Designing a minibinder for a bacterial FMN-binding protein

How does a small protein hold on to a surface made largely of loops and rich in arginine and lysine? Charged side chains and exposed backbone are already well served by water, so a binder has to make up for the water it displaces. That is the problem posed by this site on a pyridoxamine 5-phosphate oxidase-related FMN-binding protein from Bacillota.

The target sequence, which may be one domain of the protein: MELKEYFASVKGTGILSTADDKGVVNAAVYASPHCLEDGLVAFIMRPRKTHENIILNPSACFLFIEAGKMEGKRIYLTKVKEEKNSELLFSLRRHCKQDESERKEDLYLVFFKVDKVRNLVGDQEV

The starting design, an 81-residue minibinder: GKLSKDAELIWRSPDGIISAYLDKGEVAIRFKNARSPNALQAMQDLGQFLDEKRGVDYNKVLEVMEDALEEEAEDEVYRVR

Here is the predicted structure of the unmutated complex.
Amino acid sequence: MELKEYFASVKGTGILSTADDKGVVNAAVYASPHCLEDGLVAFIMRPRKTHENIILNPSACFLFIEAGKMEGKRIYLTKVKEEKNSELLFSLRRHCKQDESERKEDLYLVFFKVDKVRNLVGDQEV
Amino acid sequence: GKLSKDAELIWRSPDGIISAYLDKGEVAIRFKNARSPNALQAMQDLGQFLDEKRGVDYNKVLEVMEDALEEEAEDEVYRVR
Repeated sequence: MELKEYFASVKGTGILSTADDKGVVNAAVYASPHCLEDGLVAFIMRPRKTHENIILNPSACFLFIEAGKMEGKRIYLTKVKEEKNSELLFSLRRHCKQDESERKEDLYLVFFKVDKVRNLVGDQEV
Repeated sequence: GKLSKDAELIWRSPDGIISAYLDKGEVAIRFKNARSPNALQAMQDLGQFLDEKRGVDYNKVLEVMEDALEEEAEDEVYRVR
């Protein structure tokens, strides 16, 4: 099953792992990526630790655990480009927060090529 | 945005840290405390409920959770689009 169809139909929880240029790691909860043309996937990032890391080190791993069972995927990624506050970014965004005190901050649509897909458990490449 | 006086509660986590409403035709999710250790499980349960009962894409609910956790939300409301 292609990743686009997989994430469209399979419910679960995702964690995106990144590291800075000294190898200091971070992990954060992320919704499933947006599957785009040419096999690219994208995440929308705030200017926080995940984005700071990916600027310094393009490698990432998306760990996905399917709801209700110990199945899923580990998806190894390399950043290829990003867009700041683009029309595409806002067209893909799935929610909003409405708050008079909220400060507008930049958002980044970060594009990755998929290097490898492995099952959640084991070393079998998919 | 805050909930209207006519908002209808449609789901609440067992400990009440997360609740969902139907408000003016939109699903709104309220977080009392996103730092609670139960928040992740509650959002997964809410996502399942909304998908099954309201046809809301599970990934939309997870995107709300992503923002709420990142912001360490307390007493905040998010609207699913």

All structures and binding outcomes here are computed predictions, not measurements.

The starting binder meets the target mainly through its second helix, with further contacts from its first helix, fourth strand and C-terminus. Each variant makes one substitution in the binder and is compared with the best design so far.

Variant 1. N59Q lengthens an asparagine in the second helix that hydrogen-bonds to the target's S32 and F7 backbone and rests against its R94. Should this substitution be made, recognition of the target is predicted to continue about as before. The glutamine gives up F7, but adds a bond to the backbone of S32 and stays against R94. The trade appears to be even, and N59 stays.

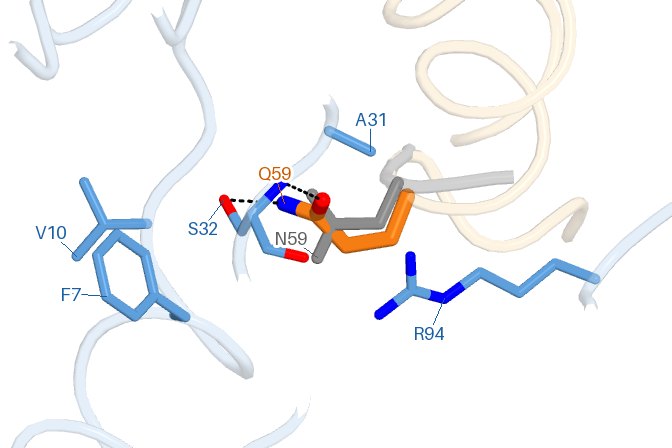
N59Q beside target F7, S32 and R94, with the old side chain in gray, the new one in orange and target residues in blue. Here and below, any dashes link polar atoms that lie close in one sampled model; only those that persist from model to model count as bonds in the text.

Variant 2. E66W replaces a second-helix glutamate that lies against target Y30 and hydrogen-bonds to the backbone of target A31. The prediction for this binder is that it binds worse. The tryptophan cannot be placed with confidence, perhaps because its large ring does not fit so near the target's main chain. The starting design stands.

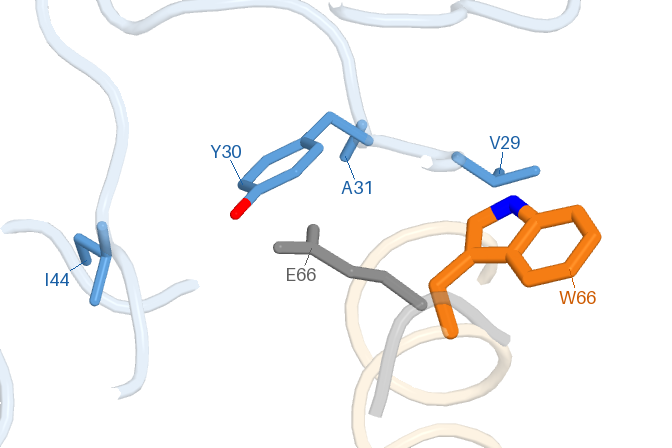
E66W with target V29, Y30, A31 and I44.

Variant 3. R81D reverses the side-chain charge of the binder's last residue, which pairs backbone to backbone with target R94 and lies along the target stretch from R94 to C96. Once it is in the sequence, predicted affinity is roughly unchanged. The aspartate only grazes target R94, H95 and K97, which suggests that the arginine's contacts add little. The substitution is not kept.

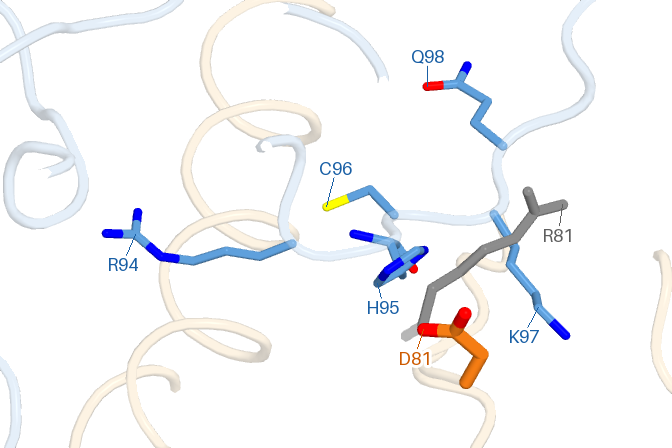
R81D with the target stretch from R94 to Q98.

Variant 4. E66P puts proline in place of the glutamate that meets target Y30 and the A31 backbone. It would seem from the model that this leaves affinity lower. No reliable bound arrangement emerges. Proline has no backbone NH and tends to bend a helix, and its side chain cannot hydrogen-bond, so either property could be responsible. The starting design remains the best so far.

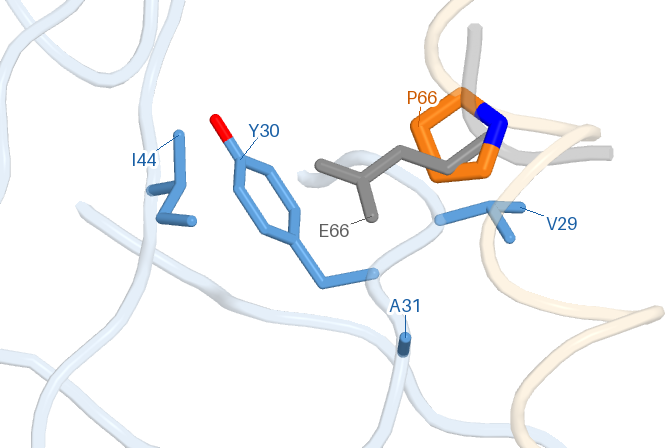
E66P with target V29, Y30, A31 and I44.

Variant 5. E66Q turns that same glutamate, beside target Y30 and A31, into its neutral amide. Our model suggests that this enhances recognition of the target. The glutamine keeps both contacts and adds a hydrogen bond to the backbone of target I44. An amide can donate hydrogen bonds to backbone carbonyls, which a charged carboxylate cannot, and it is easier to strip of water. That probably suits this spot, and E66Q is carried forward.

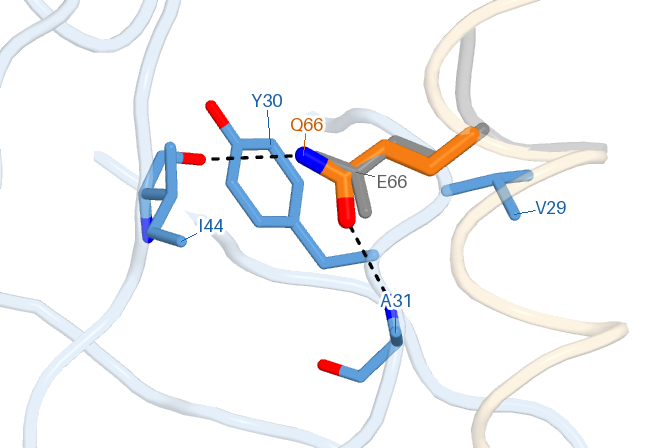
E66Q with target V29, Y30, A31 and I44.

Variant 6. E63Q makes the same exchange one helical turn away. Binder E63 lies against target R93, R94 and H95, forming a salt bridge with R94 and hydrogen bonds to H95 and to the backbone of both R94 and H95. Should it become glutamine, recognition is expected to deteriorate sharply. The model finds no trustworthy placement for the new residue. Since the shape hardly changes, the carboxylate itself seems to matter, and E63 stays.

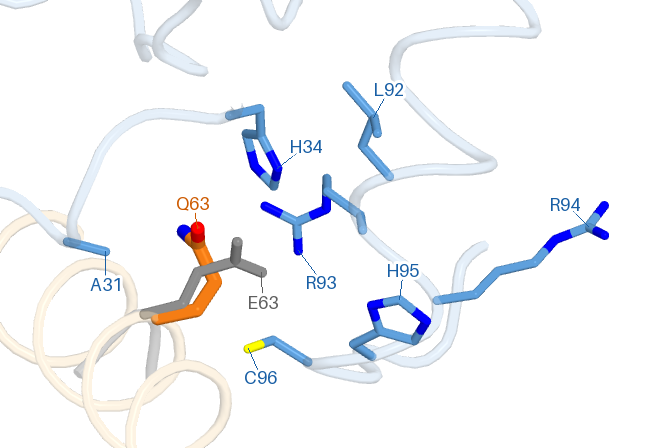
E63Q with target H34, R93, R94 and H95.

Variant 7. E63L offers a hydrophobic side chain where the glutamate meets target R93, R94 and H95. The forecast for this binder is much worse binding. Its contacts are too uncertain to describe, but leucine can supply neither charge nor side-chain hydrogen bonds, and it plausibly leaves the target's polar groups without a partner. It is set aside.

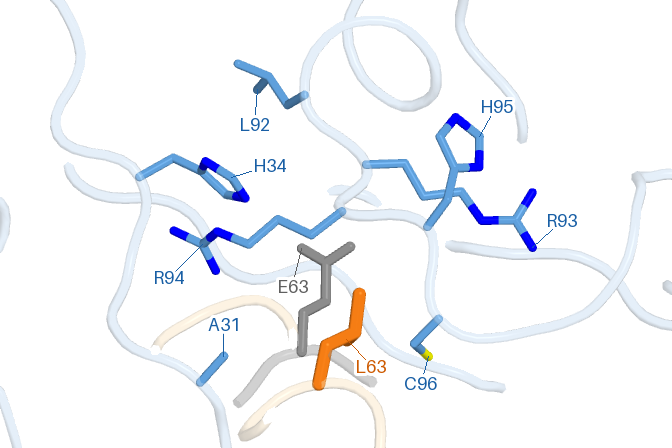
E63L with target A31, R93, R94 and H95.

Variant 8. D67Q changes a second-helix aspartate that forms salt bridges with target R46 and R93 and both touches and hydrogen-bonds to target H95. With this substitution in the sequence, computed affinity is lower. The glutamine's position is unresolved. A longer, neutral side chain is probably a poor replacement for an acid shared between arginines, so D67 is retained.

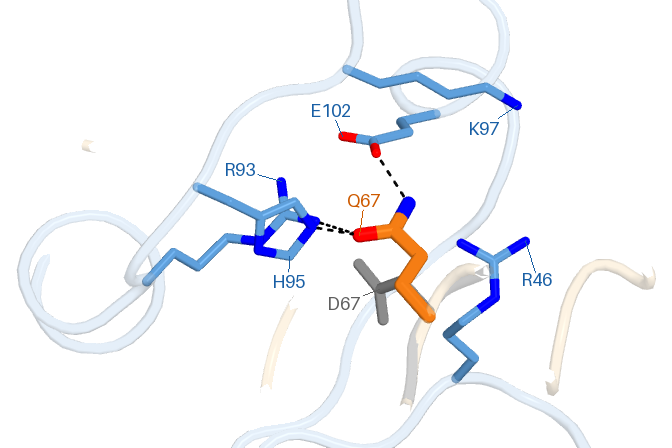
D67Q with target R46, R93 and H95.

Variant 9. E63H brings an imidazole ring to the glutamate's place against target R93, R94 and H95. This appears to leave predicted affinity far lower. There is no dependable geometry to inspect. Histidine can hydrogen-bond, but it is bulkier and mostly neutral, so polarity alone seems insufficient here. The best design so far still carries only E66Q.

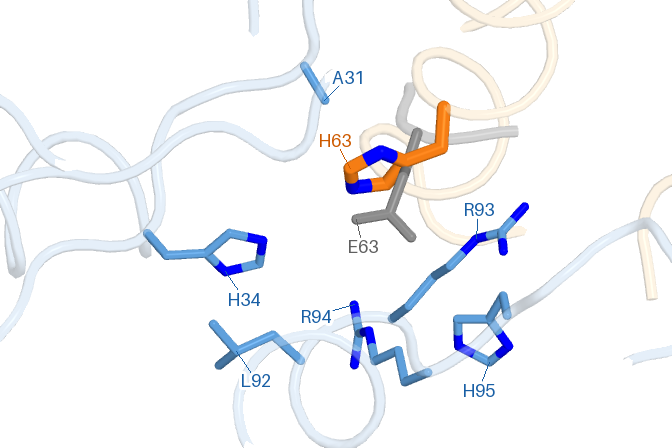
E63H with target H34, R93, R94 and H95.

Variant 10. L62S swaps a second-helix leucine that touches target A31 for a small polar residue. The model suggests that recognition improves. The serine still touches A31, while binder N59 loses its hydrogen bond to target S32. These contacts do not explain the gain, though a smaller side chain might let the helix settle more comfortably. L62S joins E66Q in the best design so far.

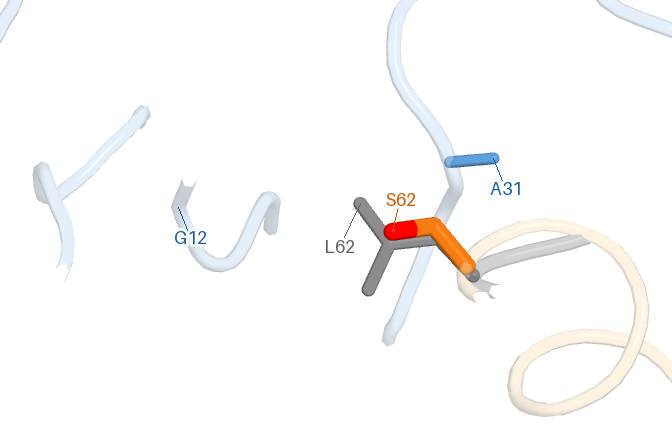
L62S with target G12 and A31.

Variant 11. Q48L alters a first-helix glutamine that lies against target K11 in the starting design but has no lasting target contact in the best design so far. Should it be made, recognition is predicted to improve greatly. The leucine only brushes K11, too little to account for so large an effect. One possibility is that leucine, a good helix former, steadies the binder's own fold. The best design so far becomes Q48L+L62S+E66Q.

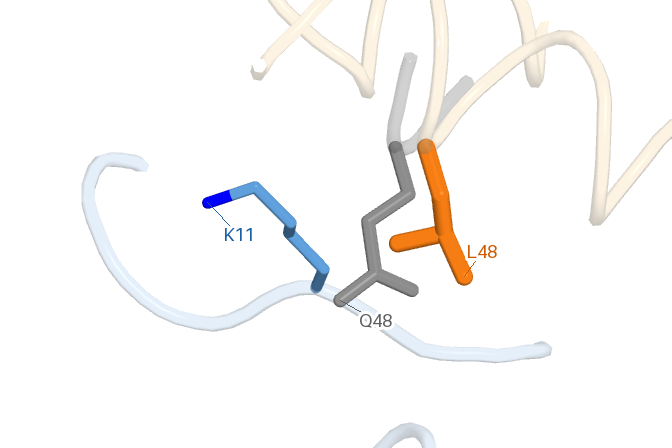
Q48L with target K11.

Variant 12. E63F introduces an aromatic ring at a glutamate that still lies against target R93, R94 and H95, with a salt bridge to R94 and a hydrogen bond to its backbone. The computed verdict is that the binder binds far worse. The phenylalanine has no well-defined placement. It removes the carboxylate and adds nonpolar bulk, a likely mismatch for this polar stretch, and it is not kept.

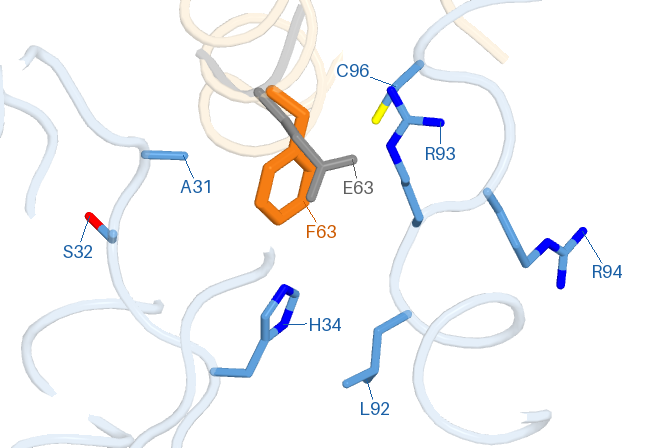
E63F with target A31, H34, R93 and R94.

Variant 13. N59F replaces the asparagine that now hydrogen-bonds to the backbone of target F7 and leans on target R94. Once phenylalanine is there, expected affinity is far lower. The model cannot settle on a bound position for it. Given that glutamine is tolerated in the starting design, this position seems to suit a modest hydrogen-bonding side chain better than a large nonpolar ring. N59 remains.

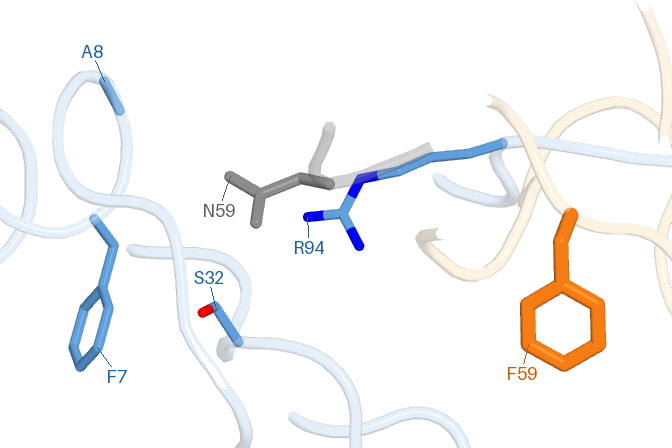
N59F, laid onto the earlier design's pose, with target F7, A8, S32 and R94.

Variant 14. R79I changes a fourth-strand arginine whose backbone hydrogen-bonds to that of target C96. It would seem that this leaves modelled affinity lower. The isoleucine preserves the backbone bond and adds contact with target C96 and Q98, and binder K2 gains a backbone hydrogen bond with Q98. The added contacts offer no explanation for the decline, a reminder that more contact need not mean a better design. R79 stays.

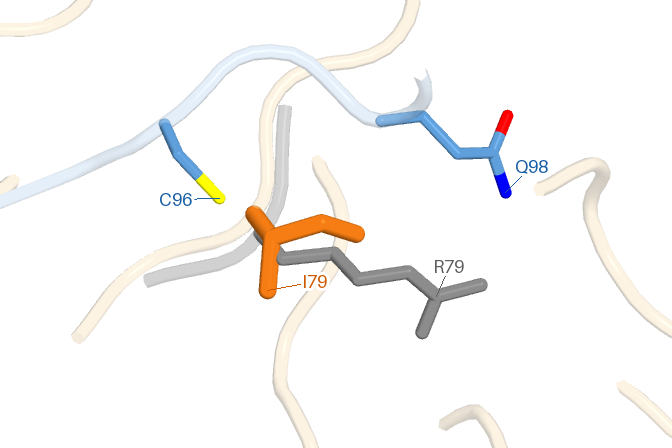
R79I with target C96 and Q98.

Variant 15. D75L replaces a fourth-strand aspartate that has no persistent contact with the target. Our model suggests that this severely hinders recognition. The leucine makes no regular contact either, and binder Y78 loses its contact with target H95. The cause is unclear, but the aspartate may help shape the strand or contribute to attraction toward a positively charged site. The variant is dropped.

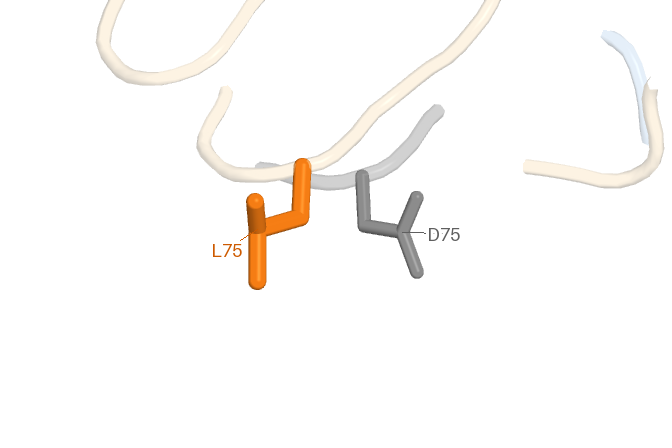
D75L, with no target residue near enough to be drawn.

Variant 16. K2L changes a lysine in the binder's N-terminal loop, also without a regular partner on the target. Should it be made, recognition is predicted to deteriorate. The leucine just reaches target Q98, and binder Y78 again comes away from target H95. An indirect shift of the fourth strand could be involved, although the contacts do not establish that. K2 is retained.

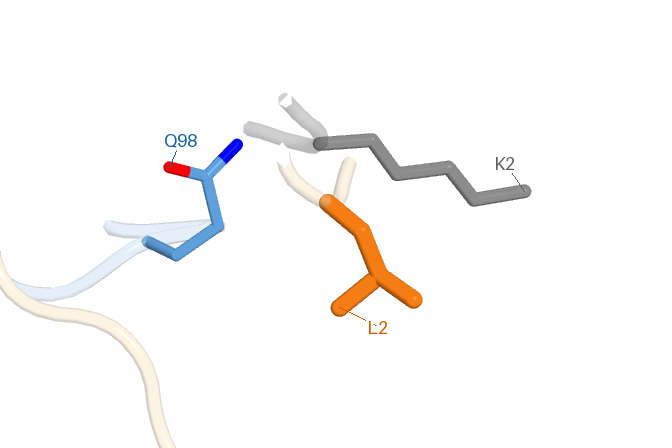
K2L with target Q98.

Variant 17. E63L is now made in the Q48L+L62S+E66Q design, where the glutamate pairs with target R94 and touches R93 and H95. The prediction is a binder that binds far worse. This time the leucine can be placed, against target A31, H95 and C96, but the links to R94 are gone. Binder N59 also parts from target R94, and binder D67 and Y78 no longer rest against target H95. The glutamate thus seems to hold this target segment in place for other binder residues, and it stays.

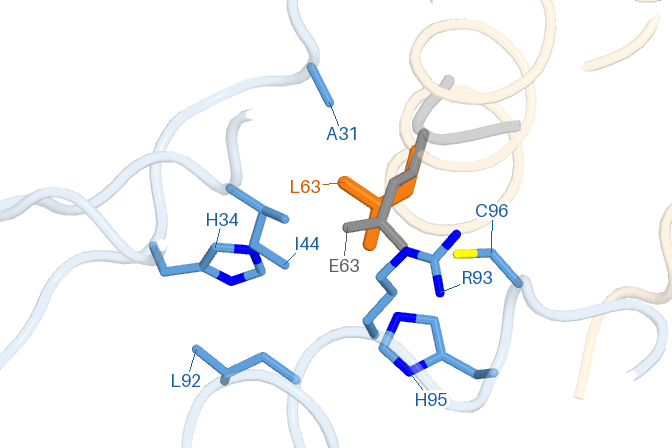
E63L with target A31, R93, H95 and C96.

Variant 18. E76L replaces a fourth-strand glutamate that lies against target K97 and forms a salt bridge with it. With leucine in the sequence, predicted affinity is about the same. The new residue only skims target R103. Elsewhere, binder L40 meets target V29, binder K60 meets target H95, and binder E70 trades contact with target R48 for a hydrogen bond to target Y30. Binder E63 loses its salt bridge to target R94, and binder D67 its close fit against target H95. Gains and losses may cancel, and the substitution is not adopted.

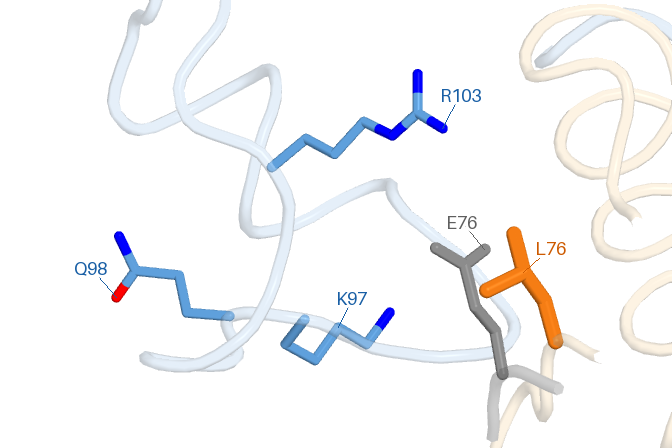
E76L with target K97, Q98 and R103.

Variant 19. Q66M exchanges the glutamine that touches target Y30 and hydrogen-bonds to the A31 backbone for a nonpolar residue of similar length. It would seem that this leaves computed affinity far lower. The methionine cannot be located reliably. With size roughly preserved, loss of the amide's hydrogen bonding is the likeliest cause, and Q66 stays.

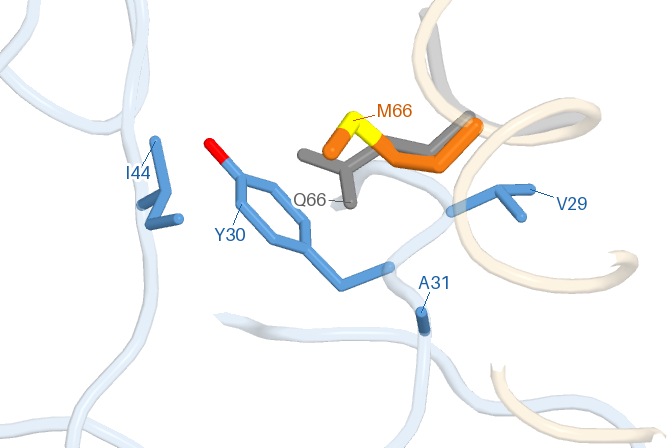
Q66M with target V29, Y30, A31 and I44.

The best design overall is Q48L+L62S+E66Q. It is predicted to bind far better than the starting design, and its interface is modelled with confidence.

Its sequence: GKLSKDAELIWRSPDGIISAYLDKGEVAIRFKNARSPNALQAMQDLGLFLDEKRGVDYNKVSEVMQDALEEEAEDEVYRVR

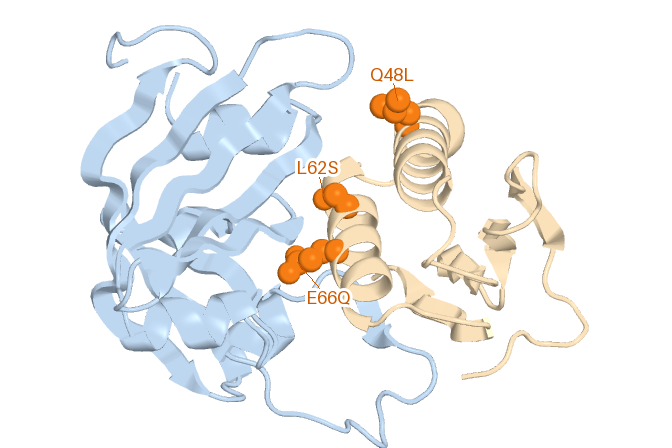
The whole final complex, with the target in pale blue, the binder in pale orange and the side chains changed by Q48L+L62S+E66Q as orange spheres.

What does this target want from a binder? The predictions favor a second helix that presents acids to the target's basic patch. Binder E63, against target R93 to H95, is the clearest case, since glutamine, leucine, histidine and phenylalanine all fare far worse. Its value probably goes beyond the salt bridge to R94, which disappears in the E76L variant at little apparent cost. Aspartate is likewise preferred to glutamine at binder position 67, between target R46 and R93.

Where that helix meets the target's backbone, the predictions favor amides: glutamine at binder position 66, and asparagine or glutamine at 59. They also prefer serine to leucine at 62 and leucine to glutamine at 48, for reasons the contacts leave open. Along the binder's fourth strand and tail, V77, R79 and R81 pair backbone to backbone with target Q98, C96 and R94, and the substitutions tried at binder positions 76 and 81 make little difference.

The predictions argue against removing the binder's acids at 63 and 67, and against tryptophan, proline or methionine at 66, phenylalanine at 59 and isoleucine at 79. They also caution against assuming that a residue without steady target contacts is free to change: leucine lowers predicted binding in place of binder K2, and lowers it greatly in place of D75.